Researcher: The target is a BadM/Rrf2 family transcriptional regulator from Sphingomonadales, possibly one domain of it.

Target sequence: MRLSNLTDYAVVVLRQVVHHGAGAKCLTTLTMAEKTGLPLPTVQKLMGRLAAAHLLTSLRGMGGGFTLARPAEEITLADVVEAIEGPIAMSSCDNKESLCKFSAECGMRPRWPEVNRTVKNALESISLKSLAGAS

Starting minibinder: DKFKKDIEEAAQTLKKLIRLVGFIFKNINDDDDDDDDVKKNKKKLKKVMKKLLKVFRFILGFQ

Predicted complex (target, then binder):
């Protein structure tokens, strides 16, 4: 669903954290909802998941704000995607039986690491600082 | 067939990533002005989009 894509919202939220952090110590979920126009429950869910993935740090925890857990230059689009969608791993299972069987069936086994690395490297080339733009 | 399922899942993942990069690109274009940083970020996103599309086409060749 286009409008319910949580990863799109994660990018919007993280851009606001970078913009706000230039002049403030933390950003509350309420202020985030006001700035983004996103529903407060959606913002609460997003900021909680981003904190669980170590992209945000929660201060005091109780109606408190959030700040980046790491510098914006060290957070990548790959980190954001993986925080919401899970690891970028387009491959068969990783046990020996599956690998042998998969290799015999498709001849693609040596290609999956290349695909995964290419996609991850592309996403890693975009820092959160770049995603935030003019700030 | 596990291979066919893996190919279908990879295609869906790439489609999601392509849509996400397109979403970001539109957001940066809405901020577009004379800022050189915006132009640089736009180029980076185009490069990423080209790479994702190349991988997507490669995966689709197995369907």
């Amino acid at each position: 669903m286009r409008l319910s894509n949580l990863t799109d919202y994660a990018v919007v939220v993280l851009r606001q954290v970078v913009h706000h952090g230039a002049g403030a110590k933390c950003l509350t979920t309420l202020t985030m909802a006001e700035k983004t126009g996103l529903p407060l429950p959606t913002v609460q869910k997003l900021m909680g998941r981003l904190a669980a993935a170590h992209l945000l740090t929660s201060l005091r925890g109780m109606g408190g704000g959030f700040t980046l857990a790491r510098p914006a230059e060290e957070i990548t689009l790959a980190d954001v995607v993986e925080a919401i969608e899970g690891p970028i791993a387009m491959s068969s299972c990783d046990n020996k039986e599956s690998l042998c069987k998969f290799s015999a069936e498709c001849g693609m086994r040596p290609r999956w690491p290349e695909v995964n690395r290419t996609v991850k490297n592309a996403l890693e080339s975009i820092s959160l600082k770049s995603l935030a733009g003019a700030s | 067939d596990k291979f066919k399922k893996d190919i279908e899942e990879a295609a869906q993942t790439l489609k999601k990533l392509i849509r996400l990069v397109g979403f970001i690109f539109k957001n940066i274009n809405d901020d577009d002005d004379d800022d050189d940083d915006v132009k640089k970020n736009k180029k980076k996103l185009k490069k990423v989009m080209k790479k994702l599309l190349k991988v997507f086409r490669f995966i689709l060749g197995f369907q």

How does the binder sit?

Modeller: It lays two helices against the target. From the first, A10 and T13 rest on target M90, L17 on V81 and L123, and I24 on V11, L77 and L131. The second follows the target from M108 to S130. All structures and binding effects here are computed and would need confirming by experiment.

Researcher: What do the binder mutations K16F, L20V, D31N and L45M do?

Modeller: The modelled interface is about as good as before. In the first helix, F16 trades a salt bridge with target E85 for packing against L3, T7 and E85, while the smaller V20 keeps T7 but loses D8. N31 has no stable partner, and M45 still meets target I126. The starting design remains the baseline.

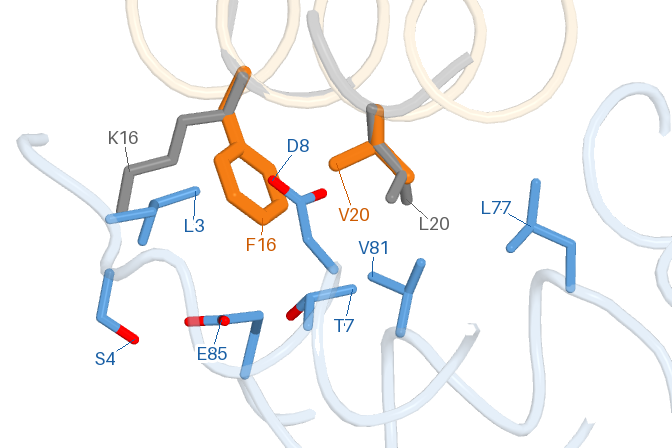
L20V and K16F near target L3, T7, D8 and E85, with old side chains gray, new ones orange and target residues blue. In every panel, a dashed line is a polar contact in that particular model; the text counts only contacts that most of the models share.

Researcher: And I7L, L20V and F58R?

Modeller: This is a far poorer predicted binder, with no reliable pose. L20V was tolerated in the previous variant, so suspicion falls on I7L, beside target W112, or F58R, which puts a charge against M108, R111 and V115.

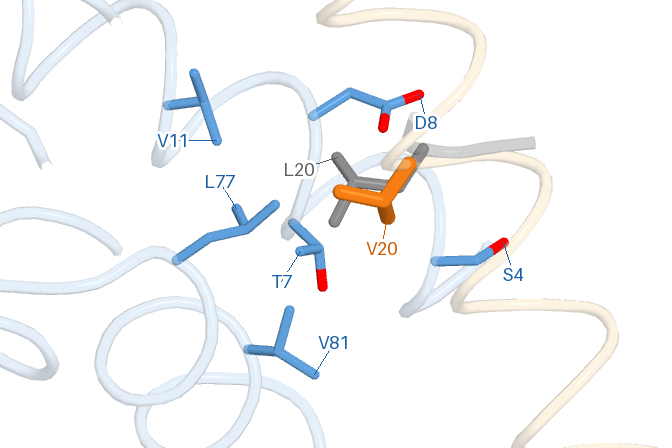
L20V near target T7, D8 and V11.

Researcher: What about L14M, L20K and F23L, all in the first helix?

Modeller: The modelled interface deteriorates sharply, and the binder's placement becomes uncertain. L20 lay against target T7 and D8, F23 against D8 and V12, and L14 only grazed M90. Lost hydrophobic packing is a possible cause.

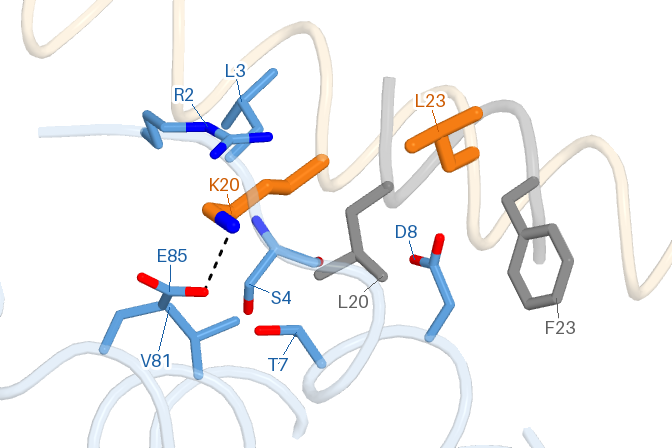
L20K and F23L near target S4, T7 and D8.

Researcher: How do K16E, L17F and N27V fare?

Modeller: The modelled interaction gets stronger, and this becomes the baseline. F17 keeps target L123 and trades V81 for M1, L3, I88 and V119, suggesting that this hydrophobic hollow has room for a ring. E16 gives up the E85 salt bridge but hydrogen-bonds to the L3 backbone, and V27 settles against R15. The credit can't be divided among them.

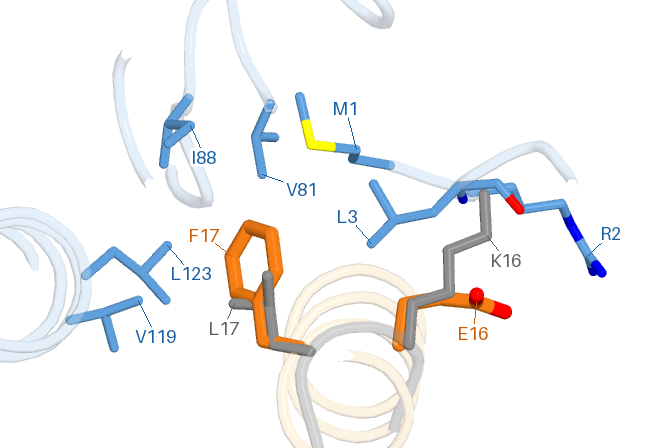
L17F and K16E near target M1, L3, I88, V119 and L123.

Researcher: From there, what about F3E, D6E and D30A?

Modeller: That makes a poorer predicted binder. At the start of the first helix, E3 replaces ring packing on target A104, E105 and M108 with backbone hydrogen bonds to G107 and M108, and E6 forms a salt bridge with R109. Position 30 has no steady partner either way, but binder D32 loses its salt bridge with target R15.

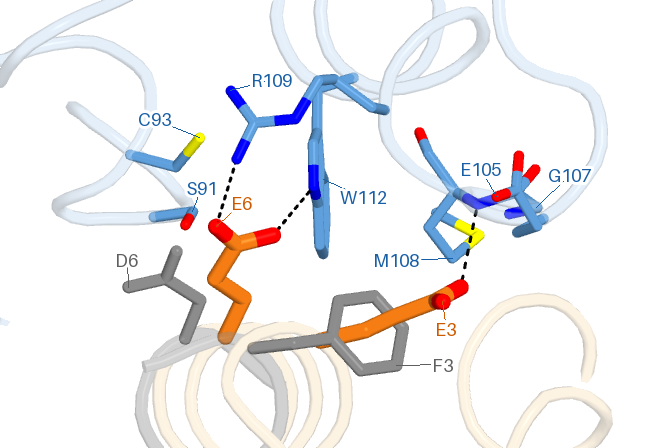
D6E and F3E near target G107, M108, R109 and W112.

Researcher: And F3E and D6E with N41T instead?

Modeller: The modelled interaction is essentially unchanged, so the baseline stays. E3 and E6 again hydrogen-bond to target M108 and W112, and T41, in the second helix, keeps the bond to the S130 backbone. The glutamates can thus be tolerated, which hints that D30A contributed to the previous loss, unless T41 compensates here.

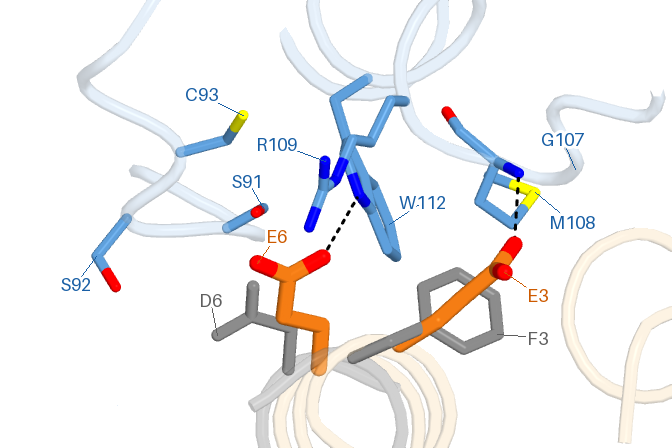
D6E and F3E near target S92, M108 and W112.

Researcher: What happens with F3Y, L20F, N41D and K46R?

Modeller: The modelled interface deteriorates greatly. F20 touches more of the target, adding D8, V11 and V81, but Y3 loses its contacts and D41 its hydrogen bonds to S130. Position 46 stays clear of the target. Binder F58 also leaves R111 and V115, so the larger ring at 20 may disturb the overall fit.

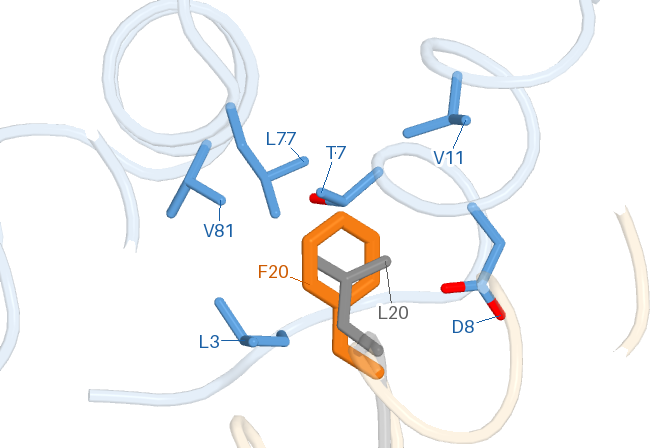
L20F near target T7, V11, L77 and V81.

Researcher: What about F3L, I24R and V48A?

Modeller: The modelled interaction gets much weaker, and no dependable pose emerges. Arginine likely suits the hydrophobic patch of target V11, L77 and L131 badly. Alanine also offers A122 and I126 less surface, and position 3 loses its ring.

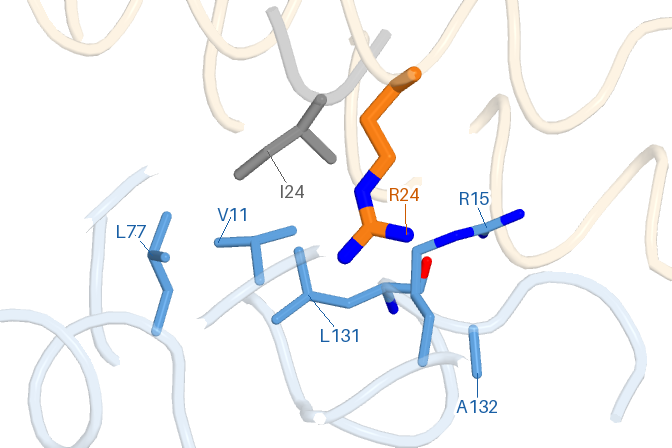
I24R near target V11, L77 and L131, with the variant laid onto the baseline's pose.

Researcher: And E9F, F23R, V27W and K44Y?

Modeller: It is a much poorer predicted binder. F9 trades a hydrogen bond to target M1 for packing that extends to M90 and S92, R23 pairs with D8 but loses V12, W27 moves from R15 toward V11, and Y44 adds I126. Binder D32 and N41 also lose polar bonds, but the contacts don't explain so large a drop.

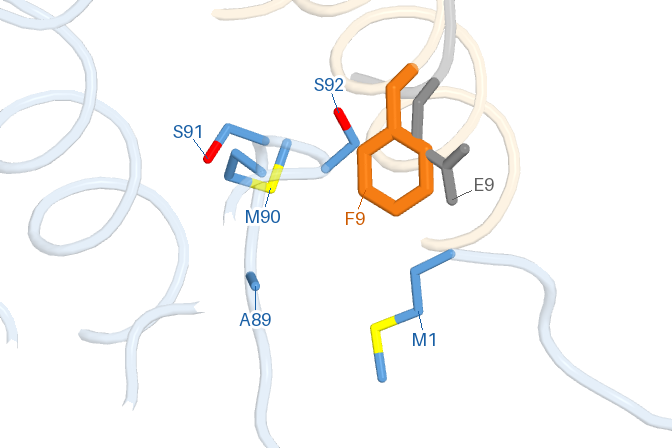
E9F near target M1, M90, S91 and S92.

Researcher: How about A10G, F17Y and N41D?

Modeller: The modelled interface deteriorates markedly. G10 hardly reaches target W112 and may loosen the helix. Y17 brings a hydroxyl among V81, I88 and L123, where it may lack a partner. D41 still bonds to S130, but no longer to its backbone.

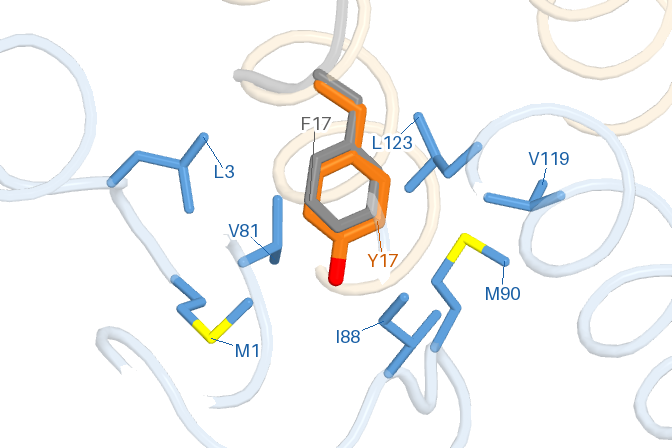
F17Y near target V81, I88, V119 and L123.

Researcher: What comes of K2H, F23R, I24V and N41H?

Modeller: A far poorer predicted binder, whose position is unresolved. K2 had no steady contact, so the likelier causes are losing the ring on target V12, shortening the side chain against L77, or disturbing the hydrogen bonds to S130.

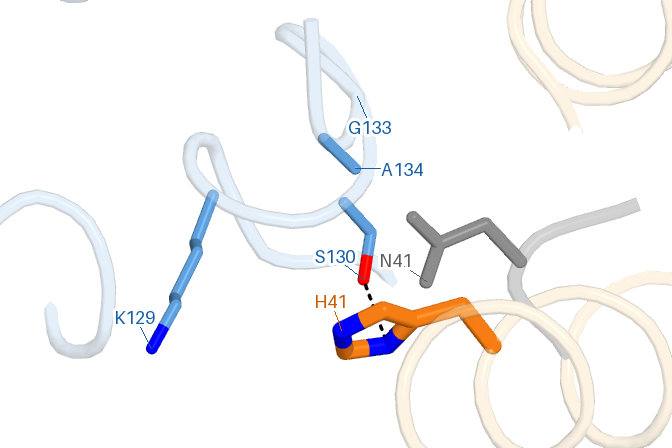
N41H near target K129, S130 and A134.

Researcher: And L20P, K44R and I59V?

Modeller: The modelled interaction gets far weaker, with no trustworthy pose. Proline probably disrupts the first helix where it meets target L3, T7 and L77. The mutations beside target S125 and W112 are chemically milder, though they may contribute.

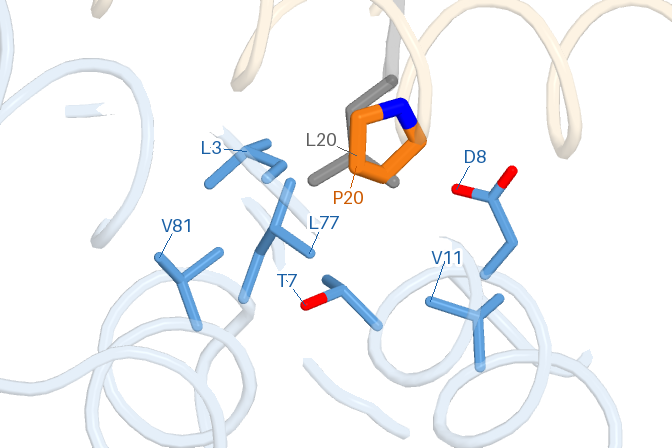
L20P near target L3, T7 and L77, with the variant laid onto the baseline's pose.

Researcher: What about F3W, E16F, D37Y and F58Y?

Modeller: The modelled interface improves, and this variant is the new baseline. F16 lies across target L3, S4, T7 and E85. In the second helix, Y37 covers G133 to S135 and hydrogen-bonds to the A134 backbone, while Y58 rests on P110 and V115 and bonds to the R111 backbone. Both sites seem to suit a ring with a polar tip. W3 only brushes R109, so it may add little.

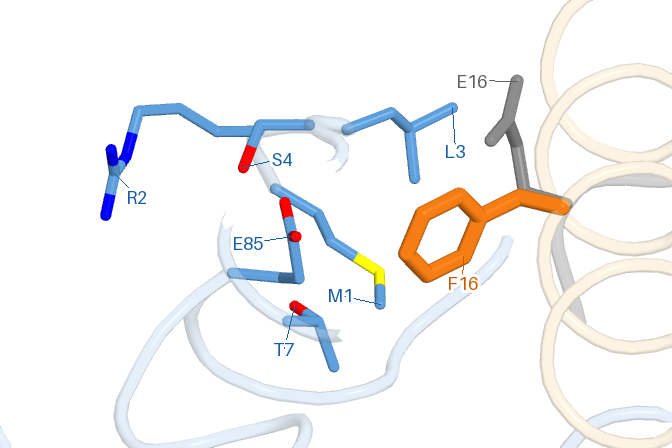
E16F near target L3, S4, T7 and E85.

Researcher: On that baseline, what do L14M, R19Q and L20E do?

Modeller: The modelled interface deteriorates steeply, and the pose shifts. M14 adds target V119, but Q19 loses the salt bridge to D8, and E20 puts a negative charge close to that same aspartate. Repulsion is a plausible cause.

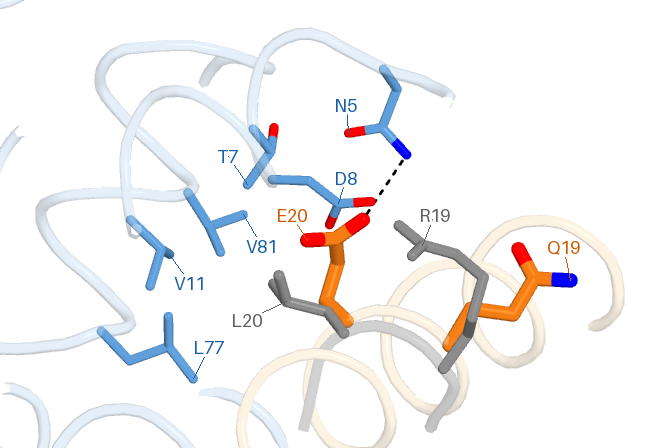
L20E and R19Q near target T7, D8 and V11.

Researcher: And L14F, R19L, K44Q and I59Y?

Modeller: This is a much poorer predicted binder that can't be placed with confidence. Leucine can't form the salt bridge to target D8, and K44 had bonded to the S125 backbone. The rings at 14 and 59 may crowd target M90 and W112.

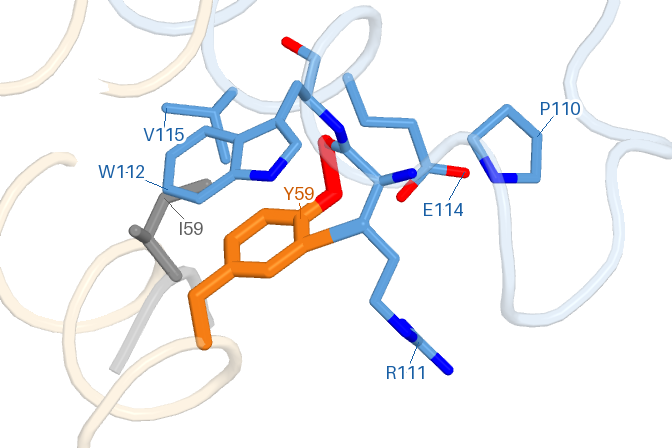
I59Y near target P110, W112 and V115.

Researcher: What about D6R, I7M, F16Y and I28V?

Modeller: The modelled interaction gets weaker. Y16 gains hydrogen bonds to target S4, T7 and E85, and M7 keeps P110 and W112. However, R6 leaves W112 for S91 and V28 pulls back from L131, which may outweigh the new bonds.

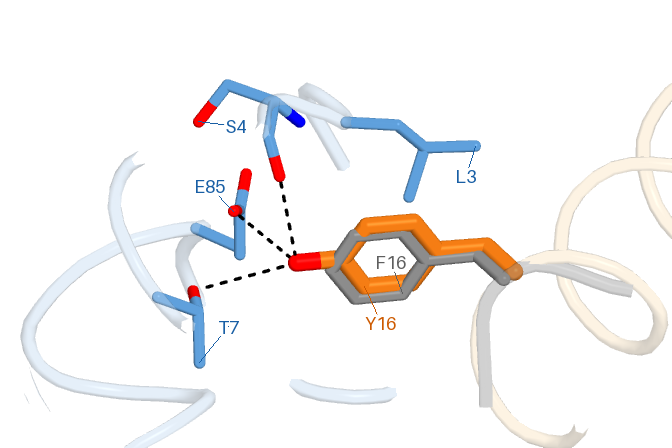
F16Y near target S4, T7 and E85.

Researcher: Which design is best overall?

Modeller: The one carrying F3W, K16F, L17F, N27V, D37Y and F58Y. It is a better predicted binder than the start, with a confidently modelled interface.

Final sequence: DKWKKDIEEAAQTLKFFIRLVGFIFKVINDDDDDDDYVKKNKKKLKKVMKKLLKVFRYILGFQ

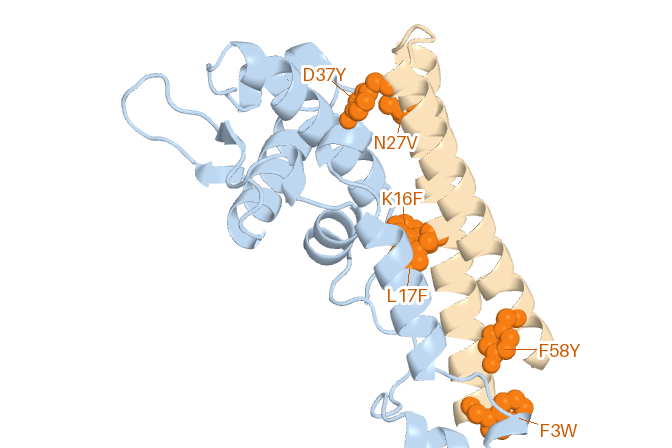
The whole final complex, with the target pale blue, the binder pale orange and side chains that differ from the start as orange spheres.

Researcher: So what does this target want from a binder?

Modeller: The predictions favor a hydrophobic face on both helices. In the first, that means phenylalanine at 17 against target V81, I88 and L123, medium aliphatic residues at 20 and 24 near T7 and L77, and rings at 16 and 23. In the second, V48, L52, V55 and I59 follow the target from I126 back to W112. Polar contacts complete the fit: binder R19 with target D8, N41 with S130, and tyrosines at 37 and 58 with the backbone.

They disfavor charge, proline or a ring at 20, arginine at 23 or 24, and aspartate at 41. Each of those came with other mutations, so the individual blame is inferred. Extra contacts alone don't ensure a better predicted binder.